# Fitting a minibinder to the helices of ISD11

A phenylalanine stood out at this site on ISD11, a protein from the yeast Hanseniaspora. It sat on a helix among other aromatic side chains, in a surface that also offered charged and polar groups. A 79-residue minibinder faced this surface with its first and third helices.

Target sequence: MSAAAKTVLNTSKHLNEQTISSLKASYMNNIQLFTNYNFREYFKRKYSKEFDTLHKEFIANDASAVNHYYKLTEELRLIKRQTIINQLYKFDELIVESK

Starting binder: DNIIEILVKELKSDIERLKKMASPIASQYLEDKLEELEKLVEKIIQSNSSEETKKLFKKAAFVFLQALKRVYDYEDANN

All structures here were computer models, and every effect on binding was predicted from them rather than measured. Each step made substitutions in the best binder so far, which we will call the template.

## Step 1: D14F and F64L

With D14F and F64L, computed binding went down sharply. On binder helix 1, D14 had formed a salt bridge with target R81, while F64 on helix 3 had rested against target L78 and Q82. The variant could not be placed reliably, and neither substitution could be blamed individually.

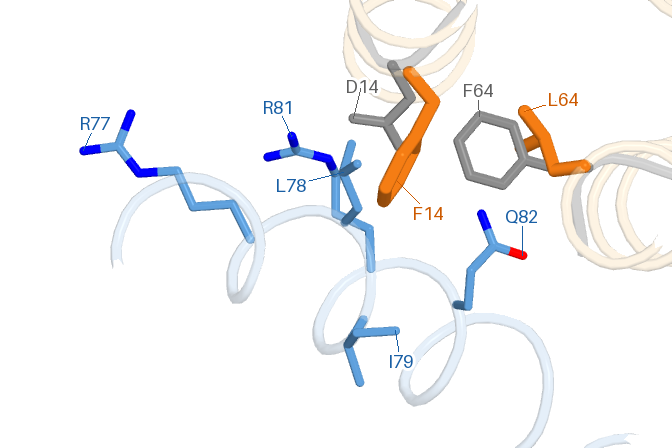
D14F and F64L are laid onto the template's pose, with old side chains gray, new ones orange, and target residues including L78, R81 and Q82 blue. Each close-up shows one of several predicted models, with close polar atoms joined by dashes; a bond that most other predictions lack is treated as absent in the text.

## Step 2: E10M, M21E and F64L

Combining E10M, M21E and F64L was predicted to be very damaging. On helix 1, E10 had paired with target R81, and M21 had only grazed target E75 and L78. Again, no dependable arrangement emerged. F64L, shared with step 1, became a suspect, although it was never tried alone.

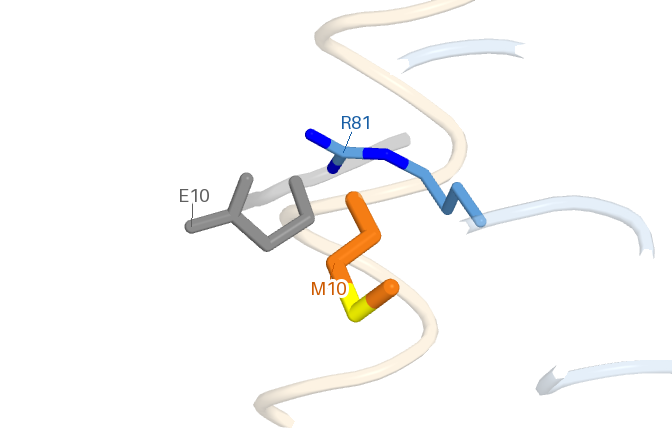
E10M is shown beside target R81.

## Step 3: E10S

E10S alone was predicted to be tolerated, and the template stayed as it was. Serine replaced the salt bridge to target R81 with a hydrogen bond and close contact. Position 10 apparently did not need a negative charge, perhaps because binder D14 already supplied one.

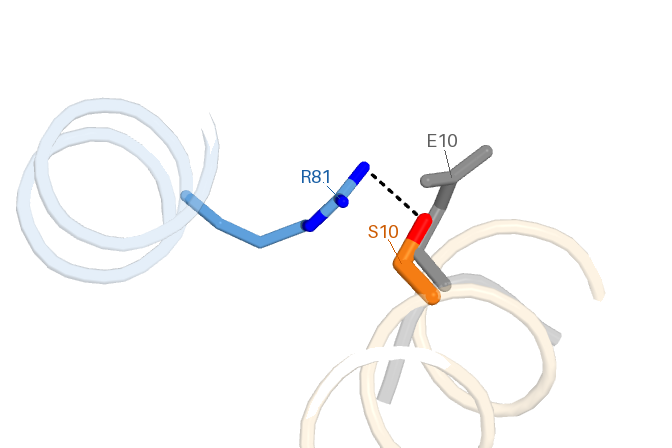
E10S appears with target R81.

## Step 4: E10F and A61N

The variant carrying E10F and A61N was predicted to bind better and became the template. F10 lay against target R81, as aromatic rings often do with arginine. On helix 3, A61 had simply touched target I85. Asparagine kept that contact and added hydrogen bonds to target N86 and Q82, including the Q82 backbone. Amides make natural partners, since each can both donate and accept, but either substitution might have supplied the gain.

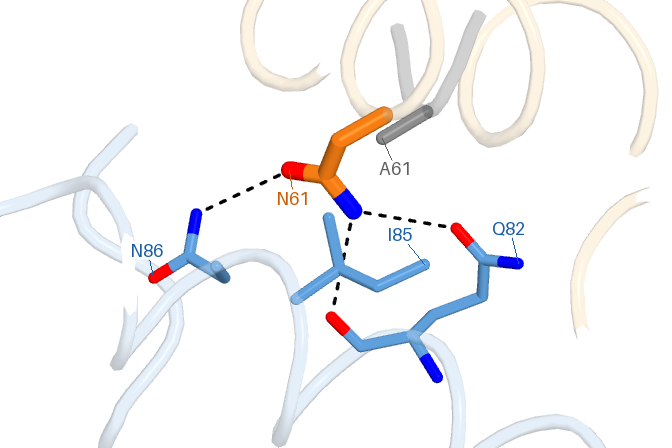
A61N is drawn with target Q82, I85 and N86.

## Step 5: F62I and D73T

F62I with D73T left computed binding about level, and neither was kept. On helix 3, F62 had leaned on target F39, and D73 had hydrogen-bonded to target Y42. Their replacements scarcely reached those rings, suggesting that both contacts were dispensable.

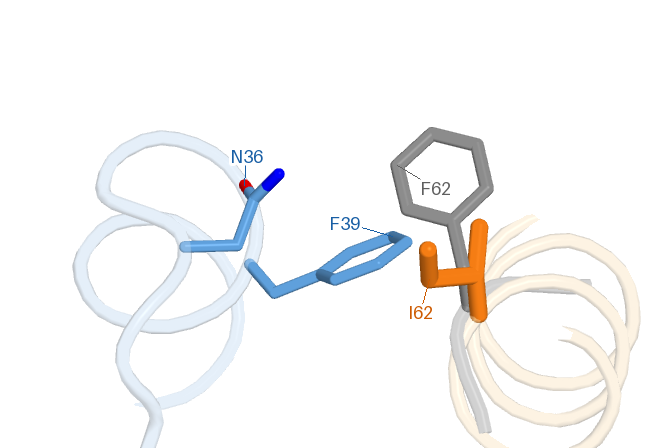
F62I is shown near target N36 and F39.

## Step 6: K69I

K69I sent computed binding down, so it was dropped. The helix 3 lysine had rested on target Y42, whereas isoleucine reached target F39 and F43 as well. Broader hydrophobic contact would normally look attractive, and the contacts did not explain the decline.

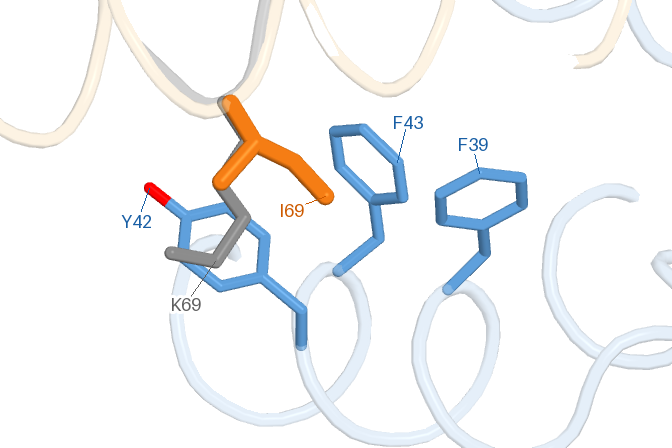
K69I appears with target F39, Y42 and F43.

## Step 7: L65R

L65R was predicted to be severely damaging. From helix 3, the leucine had nestled among target F34, F39 and F43, and the arginine variant found no convincing placement. A long, charged side chain probably could not be accommodated among these nonpolar rings.

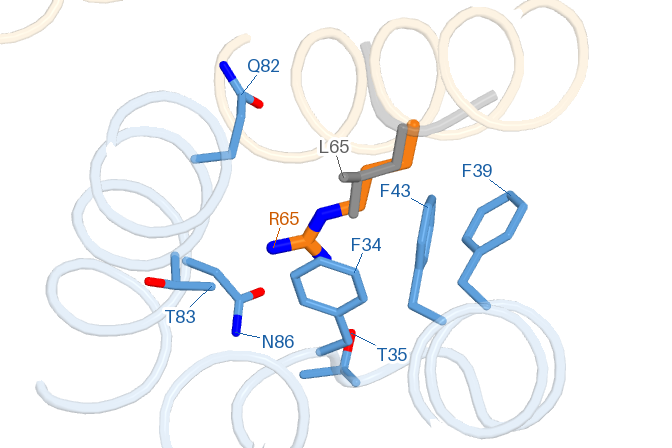
L65R is drawn with target residues including F34, F39 and F43.

## Step 8: Y72F

After Y72F, computed binding was essentially unchanged, and the template kept its tyrosine. Phenylalanine at this helix 3 position preserved the packing against target Y42, F43, K46 and Y47, but lost the hydrogen bonds to target Y47 and E75. With the ring in place, the hydroxyl seemed to add little.

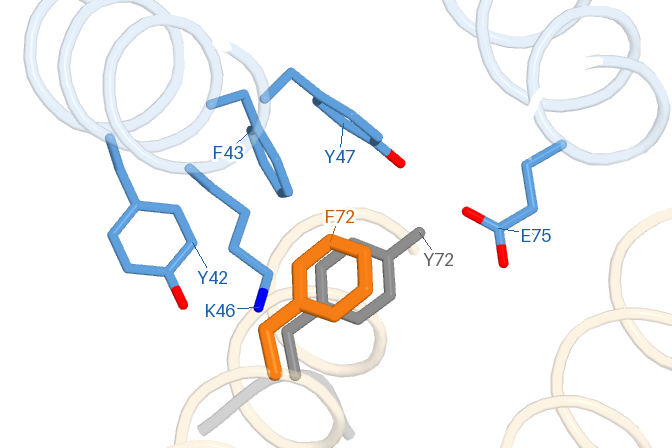
Y72F is shown among target Y42, F43, K46, Y47 and E75.

## Step 9: L65V and D76N

The design with L65V and D76N was predicted to bind far worse. Valine still met the same target phenylalanines, though its shorter side chain may have filled the space less well. Near the end of helix 3, neutral N76 gave up the salt bridge from D76 to target K46. Either change could have been responsible.

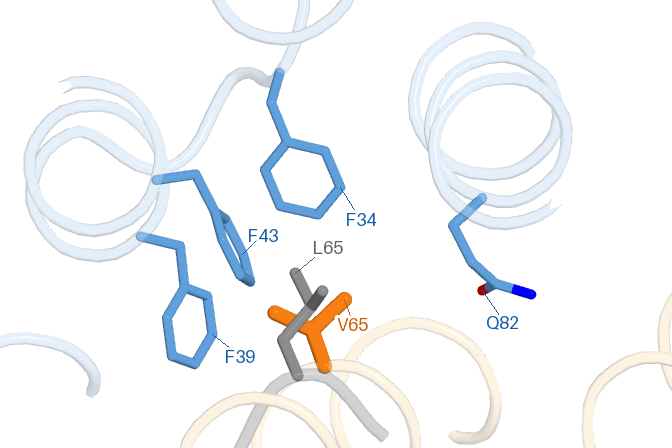
L65V appears with target F34, F39, F43 and Q82.

## Step 10: D14E, L65P and Y72W

Together, D14E, L65P and Y72W drove computed binding steeply down. There was no trustworthy complex from which to read new contacts. Proline, a helix breaker, was a likely culprit opposite the target phenylalanines, but the longer acid near target R81 and the bulkier ring near target Y47 might also have contributed.

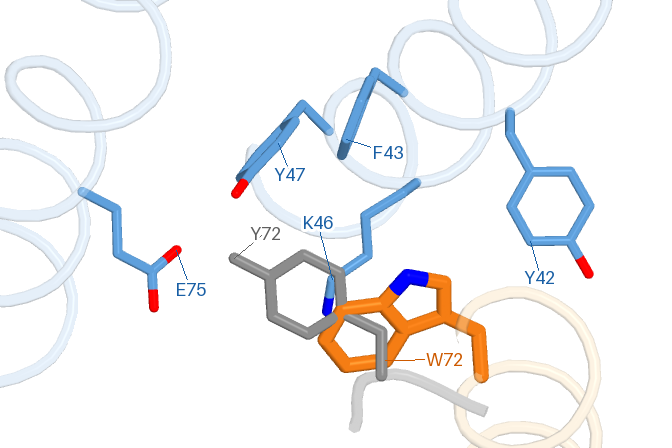
Y72W is drawn beside target Y42, F43, K46, Y47 and E75.

## Step 11: L7E, F10H and D76K

L7E, F10H and D76K were predicted to be highly damaging as a set. On helix 1, L7 had touched target L88 and Y89. Glutamate kept only L88, setting a charge against a nonpolar side chain, while H10 still lay on target R81. K76 lost the salt bridge to target K46 and sat near another positive charge, target K49. As in step 9, removing D76 accompanied a large drop, without proof that it was the cause.

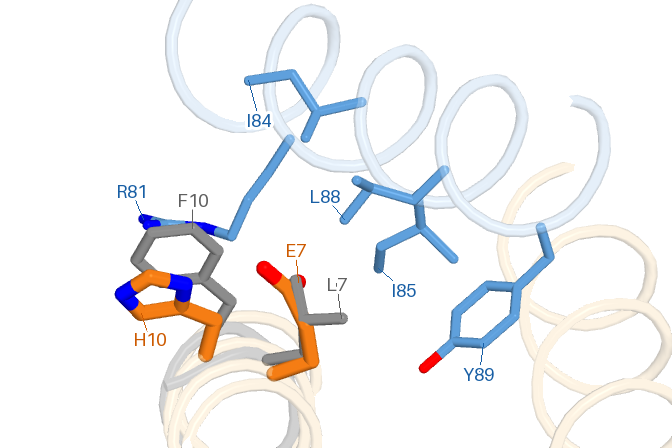
L7E and F10H are shown with target R81, I84, I85, L88 and Y89.

## Step 12: K58R

With K58R, computed binding went up, giving a new template. The helix 3 lysine had rested against target Y89. Arginine hydrogen-bonded to that residue's backbone and made contact with target D92. This substitution stood alone, so the credit was its own, plausibly because arginine's broad, donor-rich tip suited this target loop.

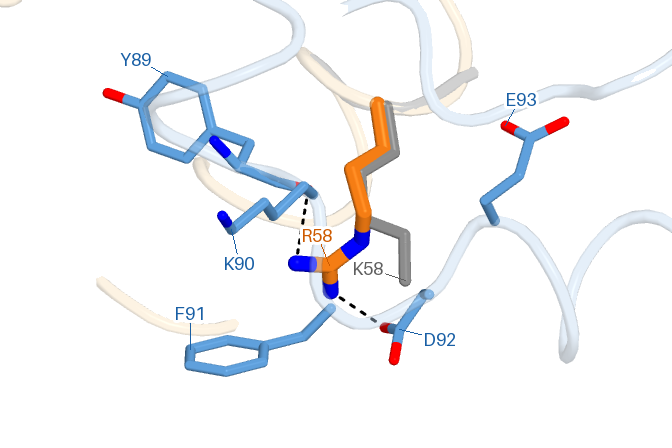
K58R appears alongside target Y89 through E93.

## Step 13: K69I and Y72H

Pairing K69I with Y72H was predicted to be tolerated, leaving the template in place. I69 again spread across target F39, Y42 and F43. H72 packed less widely than tyrosine but retained the hydrogen bonds to target Y47 and E75. Histidine may have offset the cost seen in step 6, although the template had also changed since then.

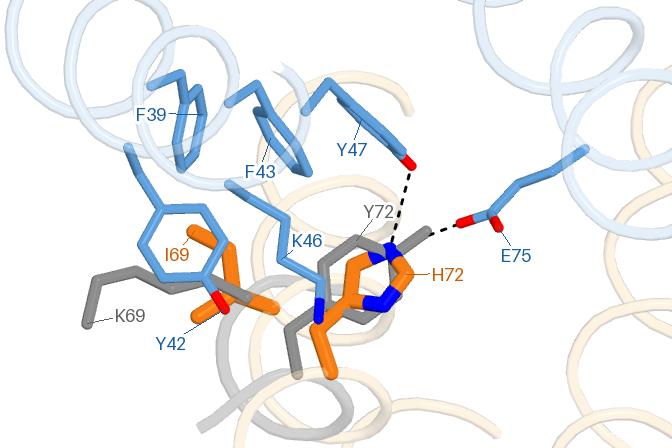
Y72H and K69I are drawn with target F39, Y42, F43, K46, Y47 and E75.

## Step 14: I3M and L7S

A binder bearing I3M and L7S was predicted to bind worse and was set aside. On helix 1, I3 had lacked a steady partner, and methionine reached target L88. S7 hydrogen-bonded to target Y89 but let go of L88. Those new contacts perhaps failed to replace the leucine's hydrophobic cover.

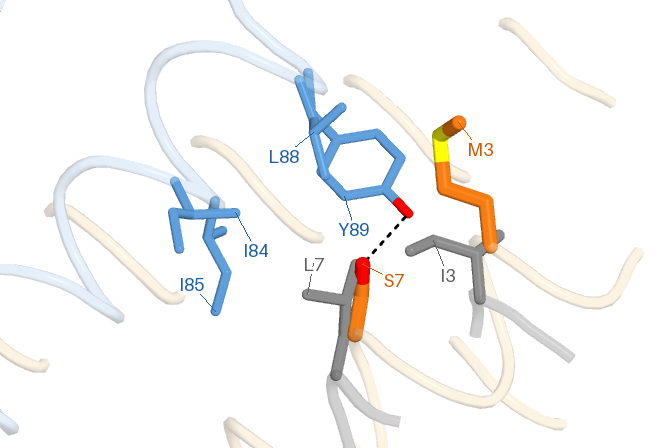
L7S and I3M are shown near target I84, I85, L88 and Y89.

## Step 15: L11V, K69I and Y72R

L11V, K69I and Y72R brought computed binding down a long way. On helix 1, V11 lost leucine's faint contact with target Q82, while I69 behaved as before. R72 formed a salt bridge with target E75 and kept the hydrogen bond to target Y47, but abandoned the aromatic packing. The whole binder also shifted, making the cause hard to assign.

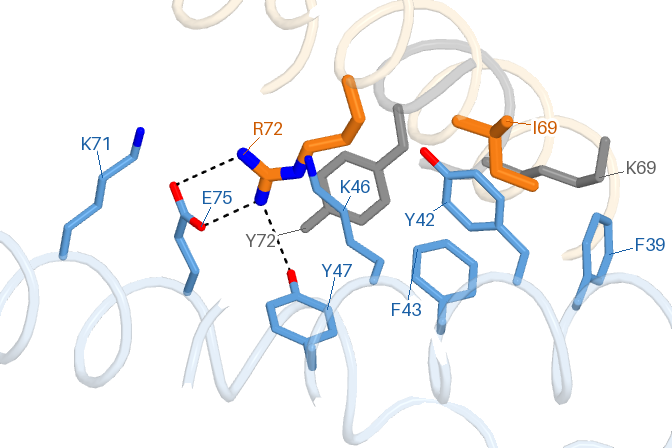
Y72R and K69I appear with target residues including F39, Y42, F43, Y47 and E75.

## Step 16: I3M, R17Q and Y72H

The combination of I3M, R17Q and Y72H was predicted to be advantageous, and all three entered the template. On helix 1, R17 had formed a salt bridge with target E74. Glutamine instead hydrogen-bonded to the E74 backbone and to target R81, while staying against target L78. M3 only brushed target L88, and H72 kept the bonds to target Y47 and E75. Removing a positive charge near target R77 and R81 may have helped, but R17Q was never tested alone.

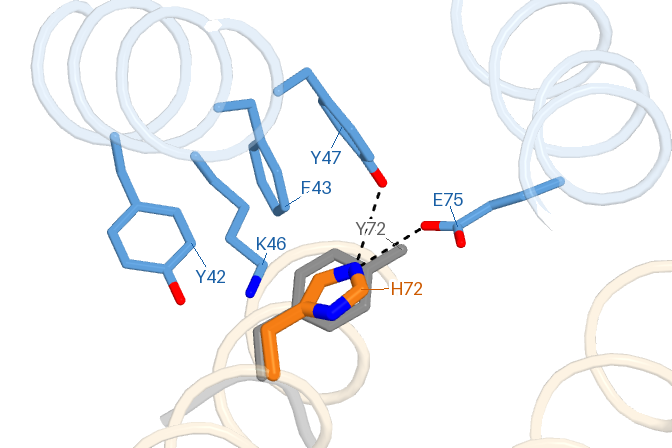
Y72H is drawn among target Y42, F43, K46, Y47 and E75.

## Step 17: F10I, D14A and K69I

With F10I, D14A and K69I, computed binding went down, and the template was retained. I10 still touched target R81 but lost target I84. A14 surrendered the salt bridge to R81 and a hydrogen bond to target Q82. These were plausible costs, though I69, back on the target's aromatic rings, had already been unfavorable alone.

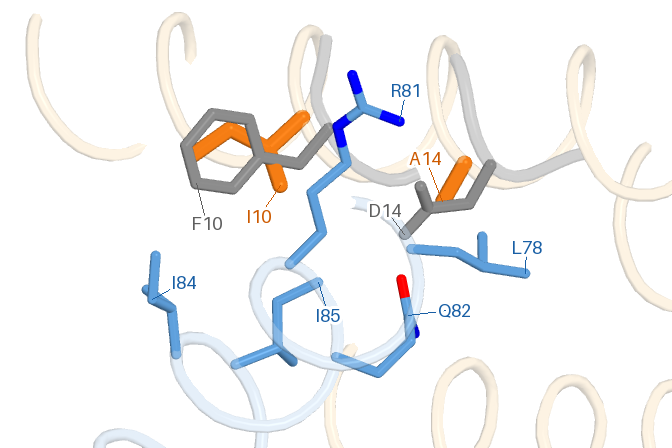
D14A and F10I are shown with target L78, R81, Q82, I84 and I85.

## The design with I3M, E10F, R17Q, K58R, A61N and Y72H

The best design came from step 16. It was predicted to bind far better than the starting binder, through a confidently modelled interface.

Final binder: DNMIEILVKFLKSDIEQLKKMASPIASQYLEDKLEELEKLVEKIIQSNSSEETKKLFRKANFVFLQALKRVHDYEDANN

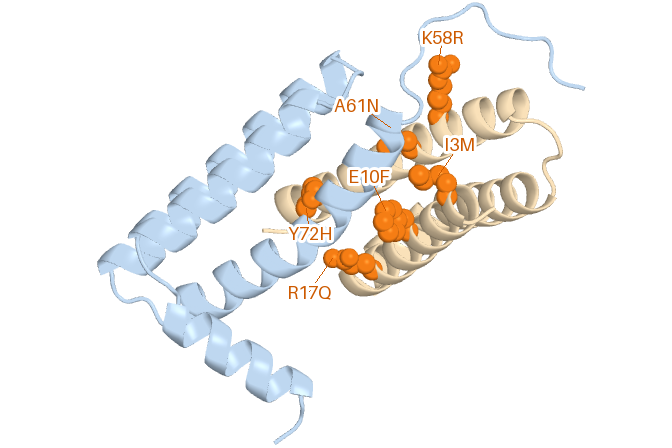
The whole final complex is shown with the target pale blue, the binder pale orange, and side chains that differ from the start as orange spheres.

So what did this target want? On binder helix 3, the predictions favored leucine at 65 among target F34, F39 and F43, and arginine at 58 beside the target's Y89 loop. Combined substitutions gave less direct support to phenylalanine at 64, an amide at 61 facing target Q82 and N86, and an acid at 76 opposite target K46. Position 72 accepted tyrosine, phenylalanine or histidine.

On helix 1, again judging from combinations, they favored leucine at 7 against target L88, with an aromatic ring at 10, aspartate at 14 and glutamine at 17 gathered around target R81.

The clearest things to avoid were arginine at 65 and isoleucine introduced alone at 69. With less certainty, the predictions also argued against proline or valine at 65, tryptophan or arginine at 72, a polar residue at 7, and giving up the acids at 14 and 76.